Scientist: A tryptophan sits on a helix at this site of the SAC3/GANP/THP3 conserved domain-containing protein from Palpitomonas bilix. Our binder is a nanobody, numbered sequentially along its chain.

The target: MGTREPKNEFEFAAYRILYCTCRRDWQRLIEEMLQLSTAAKEHAAVKHALLVRKAVMTENYHKLFALYRSAPFMSSYVMDISVAEWRYKALKQSVQAFRPTVSVEFMAELLGMRTVSSAVEYLHNHGAVTKDTNGSHVVDAKASVSSITPVSLSSTLDVGQAAEEKQFFRK

The starting nanobody: QVQLQESGGGLVQAGGSLRLSCVASGRISSLDIMVWFRQAPGKERKFVAAIARDDTQYAESVKGRFTISRDNAKNTVHLQMNSLKPEDTAVYYCHSLGFRGFREYWGKGTQVTVSS

Co-folded model of the target and the binder:
């Protein structure tokens, strides 16, 4: 019985690294990384997975969602495990860090959303307060700090939005 | 370049305690995963505990008895080992896994011997 080396074995190594990152399973992550071959370390999917790990660890959500949009193969579907968590953490970080306001355009980019209108709906569904100020639509960060919630007040938008976003970023 | 130096090993009776330390002589980040491994004679190196920021994880065989901690100001990681058993006898290695790329470093190890 001969051994077959599947062409996609490095792709699956990347998925396991992403899964462990999403689940915060450091023991299995370490085991996976110590077992990586030299060839696997050079594979585009593995390199992408390590950049995602770095972005998660540094809480760099702008970079994290750029990596989500540019994910190779099926990697974005593994990342979906944590997208809702990451979006809320990005929202929470933003309303705690910015004073007194932050533009909804910036929030759309930070949250990895294709349109400003989708970002505004997400913000409202998670309890953020927005307002128009001199022709600019902004998140009222001060008012939002006490009202944001990790569970959507309406759960319908986030699911459809994630599927749409993947269709645009096929590589 | 980073060098890791373990200390605190020794001989202890079953049920006793030891505290291992690992001091880094170069720059390590609080975002690095710091890990303790152990290797008994003639056996493969096994995971013991890891810390990433404040998140900790343990091998099932040591859970509840060992505690990993990190002092970023002193560039030091500790392993508090309580309720030691003869099965815990091994060389204990400190390992750092960088959050960027595949930068990893190993200590030279410290012997822990638990007598019955």

Colleague: That tryptophan is target W26. All structures and outcomes here are computed, and none has been checked by experiment. Each variant is compared with the parent, the best design so far.

Scientist: Binder D55, in CDR2, forms a salt bridge with target R24, and both touches and hydrogen-bonds to W26. What does D55I do?

Colleague: It ranks far worse, with no reliable pose. Isoleucine can supply neither the charge nor the hydrogen bond, which probably explains the loss.

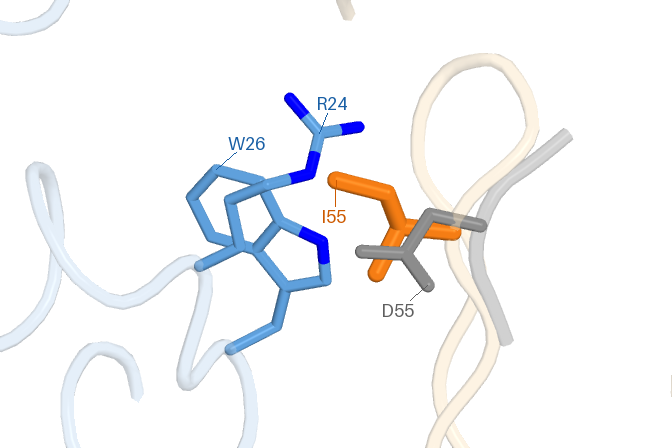
D55I laid onto the parent's pose, with the old side chain gray, the new one orange, and target R24 and W26 blue. Throughout, dashed lines are the polar contacts of just the one model drawn; the text goes by what most predictions agree on, which may be fewer bonds.

Scientist: A52, in the same loop, rests against target W26. What about A52I?

Colleague: It is predicted to impair binding severely, and the nanobody's placement becomes uncertain. There may be little room beside the tryptophan for a larger side chain.

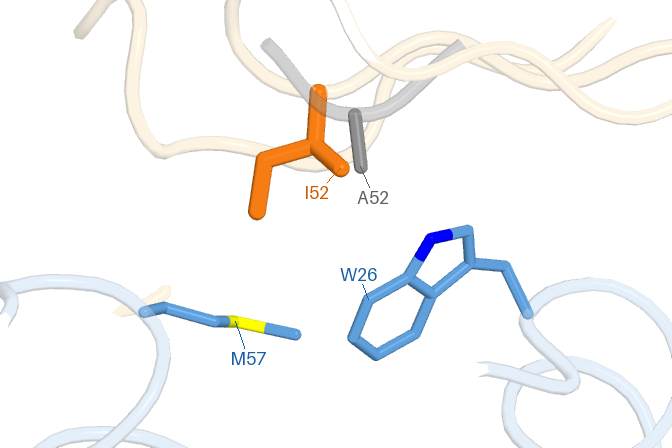
A52I beside target W26 and M57.

Scientist: V35 in CDR1 touches target I30. How does V35G fare?

Colleague: Far worse, and no dependable complex emerges. Glycine removes a hydrophobic contact and may also loosen the nanobody's strand.

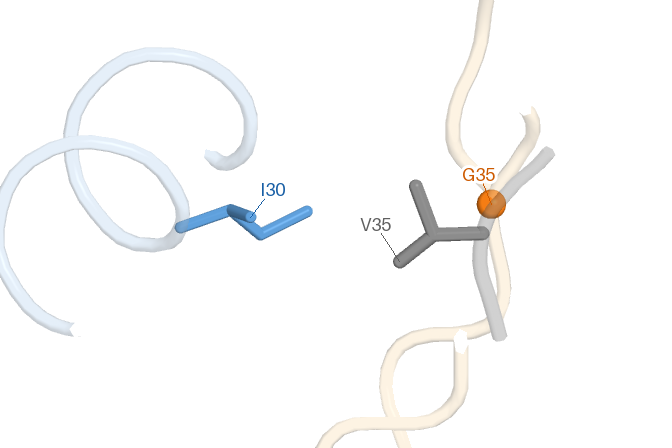
V35G with target I30.

Scientist: Binder R53, in CDR2, pairs with target E59 and hydrogen-bonds to the backbone of M57. What happens with R53E?

Colleague: It ranks worse, leaving the pose unresolved. Reversing the charge likely turns attraction to target E59 into repulsion.

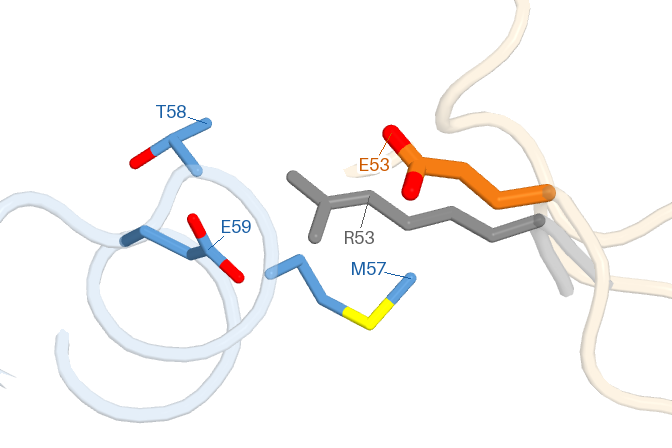
Binder R53E near target M57, T58 and E59.

Scientist: R100 in CDR3 only grazes target K54. And R100F?

Colleague: That is predicted to improve binding and becomes the parent. The ring lies against target L51 and K54, while binder I33 gains contact with target W26. Phenylalanine plausibly suits the leucine and the lysine's hydrocarbon stem, where arginine brings like charges together.

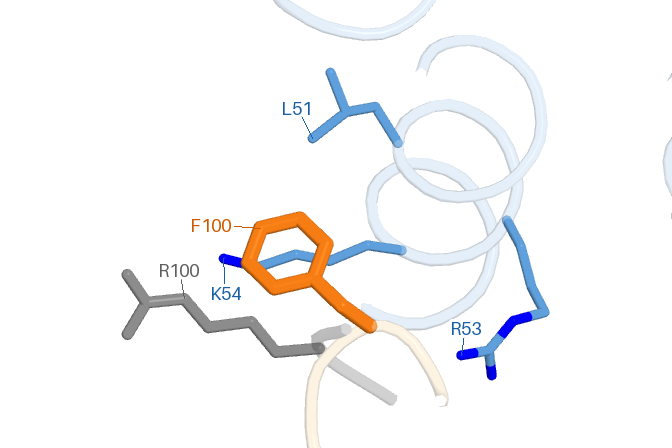
R100F with target L51, R53 and K54.

Scientist: I33 in CDR1 and A52 in CDR2 now both touch target W26. What comes of I33F+A52F?

Colleague: The pair ranks worse. Binder F33 reaches target W26, L29, I30, R53 and M57, and binder F52 meets target M57, but binder D32 loses its salt bridge to target R53. The rings may gain contact at the expense of polar pairing, though neither can be blamed alone.

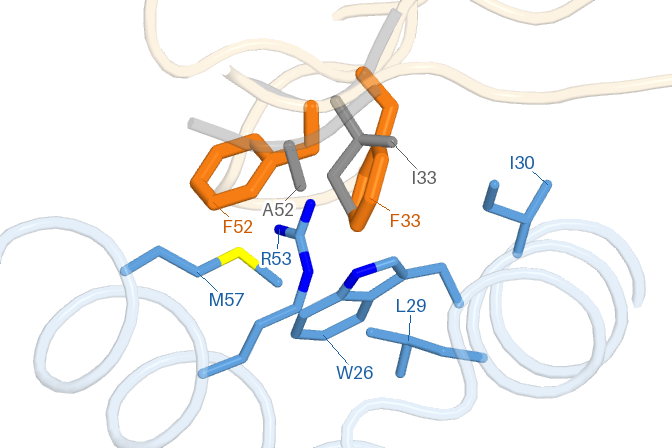
I33F+A52F among target W26, L29, I30, R53 and M57.

Scientist: Besides that salt bridge, D32 in CDR1 contacts target M57. How does D32Q compare?

Colleague: It is predicted to be damaging. Glutamine holds no lasting contact, although binder L31 picks up target T58. The negative charge seems to matter opposite target R53.

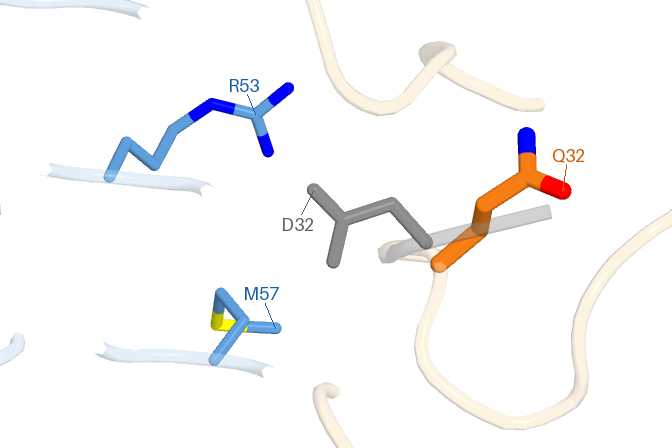
D32Q beside target R53 and M57.

Scientist: Binder R53 bonds to target E59 and the M57 backbone, and binder D55 to target W26. What about R53H+D55N?

Colleague: That variant ranks far worse and has no trustworthy pose. Histidine is shorter and mostly neutral, and asparagine is uncharged, so both polar attachments may suffer. Their shares cannot be separated.

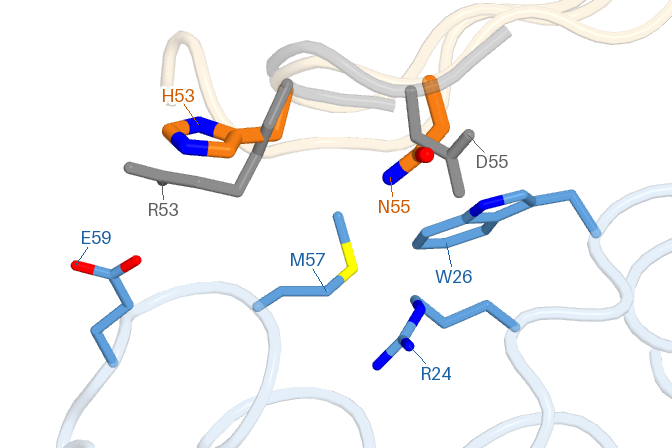
Binder R53H+D55N with target R24, W26, M57 and E59.

Scientist: Back at binder D32, paired with target R53 and touching M57, what does D32K do?

Colleague: It is predicted to be very damaging, with no settled placement. Lysine probably repels the target arginine, which fits the trend: a neutral residue here ranks worse, a positive one far worse.

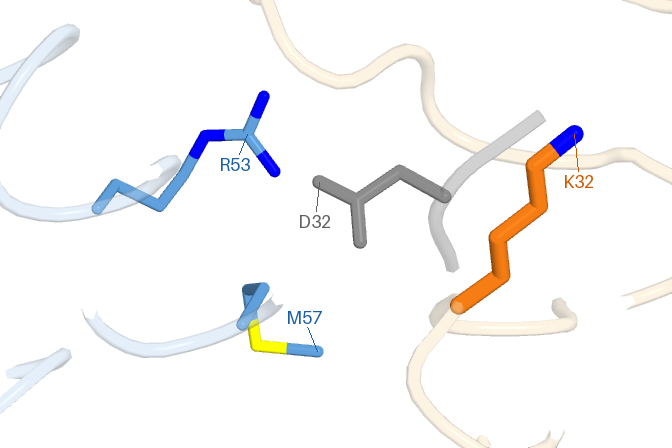
D32K beside target R53 and M57.

Scientist: In CDR3, L97 touches target M33 and F99 touches target K54. How does L97M+F99M fare?

Colleague: It ranks better, and both edits carry forward. Binder M97 spans target M33 and L34, while binder M99 lies against target K54 and T58. The backbones of binder G98 and M99 gain hydrogen bonds to target R53, and binder I33 reaches target M57. Flexible methionines may let the loop settle against the helices, but the credit belongs to the pair.

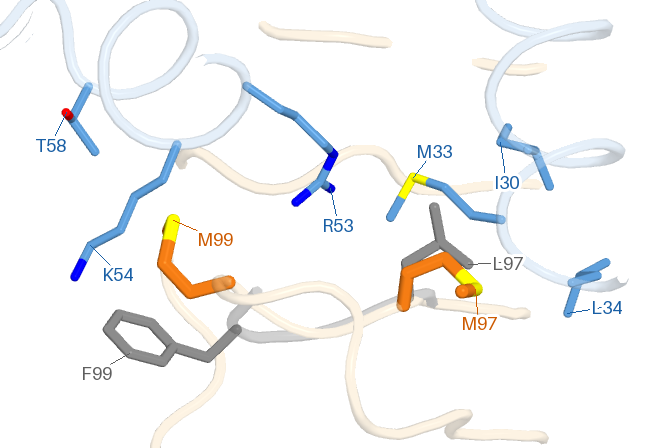
L97M+F99M with target I30, M33, L34, R53, K54 and T58.

Scientist: F102 in CDR3 contacts target K41 and L50, and its backbone hydrogen-bonds to that lysine. What about F102L?

Colleague: It is predicted to be advantageous and joins the parent. Leucine keeps both interactions with target K41 but gives up L50. In CDR2, R53 now leans on target M57, and Q57 gains contact with target Q27 and a hydrogen bond to D25. Perhaps the smaller side chain lets the whole nanobody seat differently.

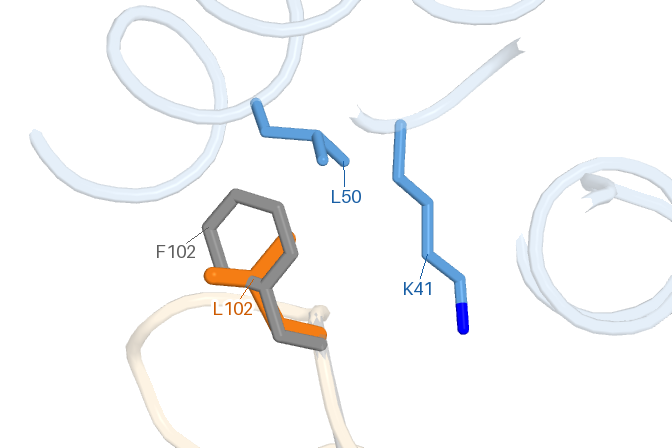
F102L next to target K41 and L50.

Scientist: Binder Q57 also bonds to the backbone of target W26 and Q27, while binder A52 touches target W26 and M57. What follows from A52Q+Q57N?

Colleague: A far worse ranking. Binder Q52 keeps those neighbours and bonds to target R53, but binder N57 merely touches target W26, and binder R53 stops resting against target M57 and E59. Asparagine may be too short for the hydrogen bonds, though either edit could be responsible.

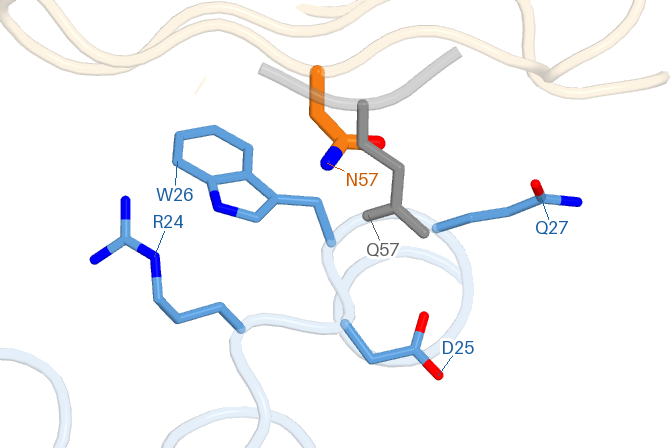
The Q57N edit with target R24, D25, W26 and Q27.

Scientist: L31 in CDR1 just brushes target M57, and binder Q57 bonds to target D25, W26 and Q27. And L31D+Q57N?

Colleague: It is predicted to impair binding greatly, and yields no reliable pose. That adds suspicion to Q57N without isolating it, since the new charge may also be costly.

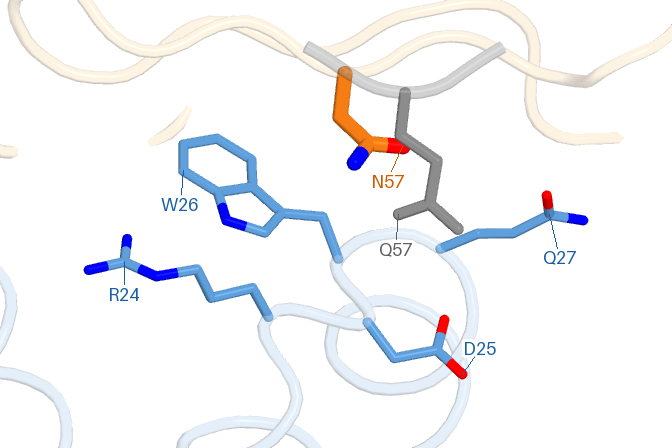
Q57N, from L31D+Q57N, with target R24, D25, W26 and Q27.

Scientist: What does A52Q do alone, where the alanine touches target W26 and M57?

Colleague: It ranks far worse. Both contacts persist and some hydrophobic ones appear elsewhere, but binder Q57 loses its bond to target D25, and binder G98 its bond to target R53. Extra bulk probably shifts the interface. This edit could by itself account for the A52Q+Q57N result.

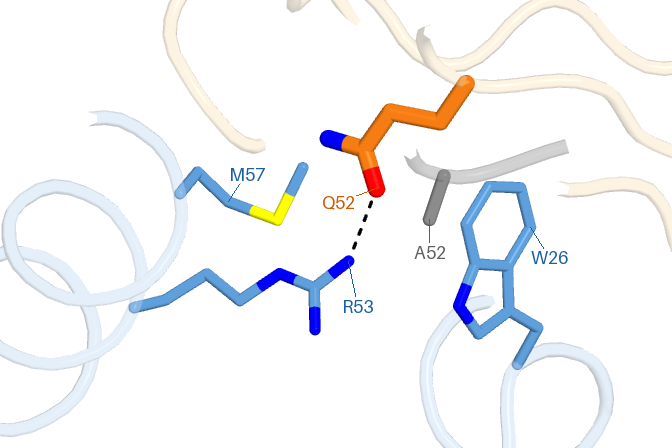
A52Q among target W26, R53 and M57.

Scientist: Binder M97 covers target M33 and L34. What if it changes along with that alanine, in A52Q+M97L?

Colleague: The pair is predicted to be highly damaging. Binder L97 touches target I30 and M33, and binder Q52 bonds to target R53, but binder I33 and R53 no longer rest on target M57. Leucine does not rescue A52Q, and its own effect is unclear.

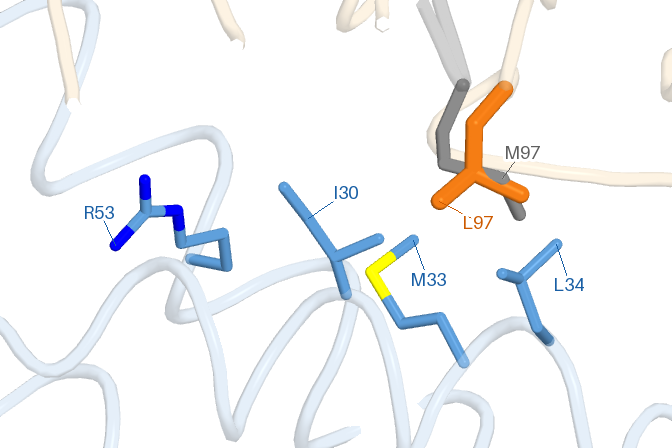
The M97L edit with target I30, M33, L34 and R53.

Scientist: G98 in CDR3 bonds through its backbone to target R53. How about G98T?

Colleague: It ranks far worse. Threonine makes no persistent contact, and binder L102 loses its backbone bond to target K41. Glycine may allow a loop shape that a branched residue resists.

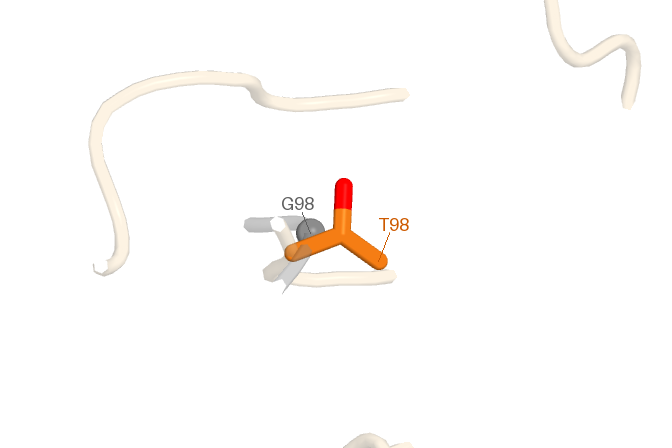
G98T, with no target residue near enough to draw.

Scientist: Binder G101 skims target M33, L50 and R53, and binder L102 holds target K41. What does G101R+L102F do?

Colleague: It is predicted to impair binding sharply. Arginine finds no steady partner. Phenylalanine regains target L50, but binder Q57 loses its bond to target D25 and its close fit against Q27. That undoes gains seen with F102L, and arginine may also sit poorly near the positive target R53.

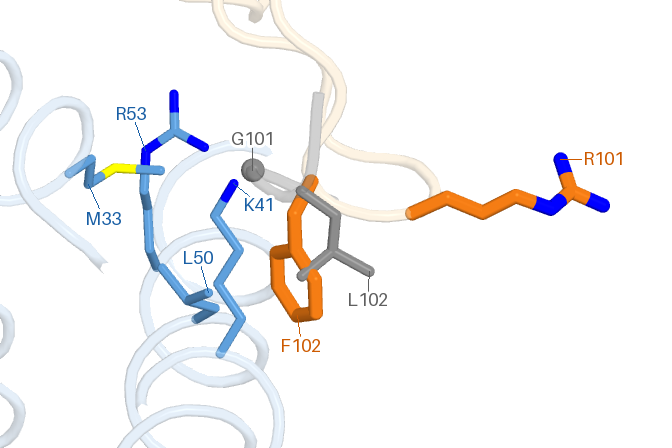
G101R+L102F with target M33, K41, L50 and R53.

Scientist: Which design is best overall?

Colleague: The one carrying L97M+F99M+R100F+F102L, all in CDR3. It ranks far better than the start, and its interface is predicted with confidence.

Its sequence: QVQLQESGGGLVQAGGSLRLSCVASGRISSLDIMVWFRQAPGKERKFVAAIARDDTQYAESVKGRFTISRDNAKNTVHLQMNSLKPEDTAVYYCHSMGMFGLREYWGKGTQVTVSS

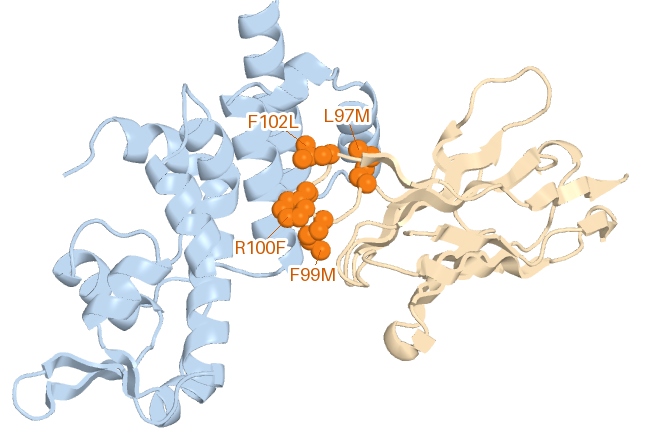
The whole final complex, with the target pale blue, the binder pale orange and side chains that differ from the start as orange spheres.

Scientist: So what does this target want from a binder?

Colleague: Around target W26, the predictions favor a small residue at binder position 52 with polar partners nearby. Binder D55 bonds to the tryptophan, binder R53 pairs with target E59, and binder Q57 reaches target D25 and the adjoining backbone. They also favor an acid at binder position 32, although its salt bridge is not among the final design's contacts.

Along the helices, they favor hydrophobic side chains: binder I33, V35 and F37 over target I30, binder M97 over target M33 and L34, binder M99 and F100 against target K54, and binder L102 against target K41. Glycine at binder position 98 seems to help the loop offer its backbone to target R53.

They disfavor bulk at binder positions 52 and 98, removing the side chain at 35, and losing or reversing the charges at 32, 53 and 55. Positive residues facing target R53 and K54 also look best avoided, as does extra contact that comes at the cost of existing hydrogen bonds and salt bridges.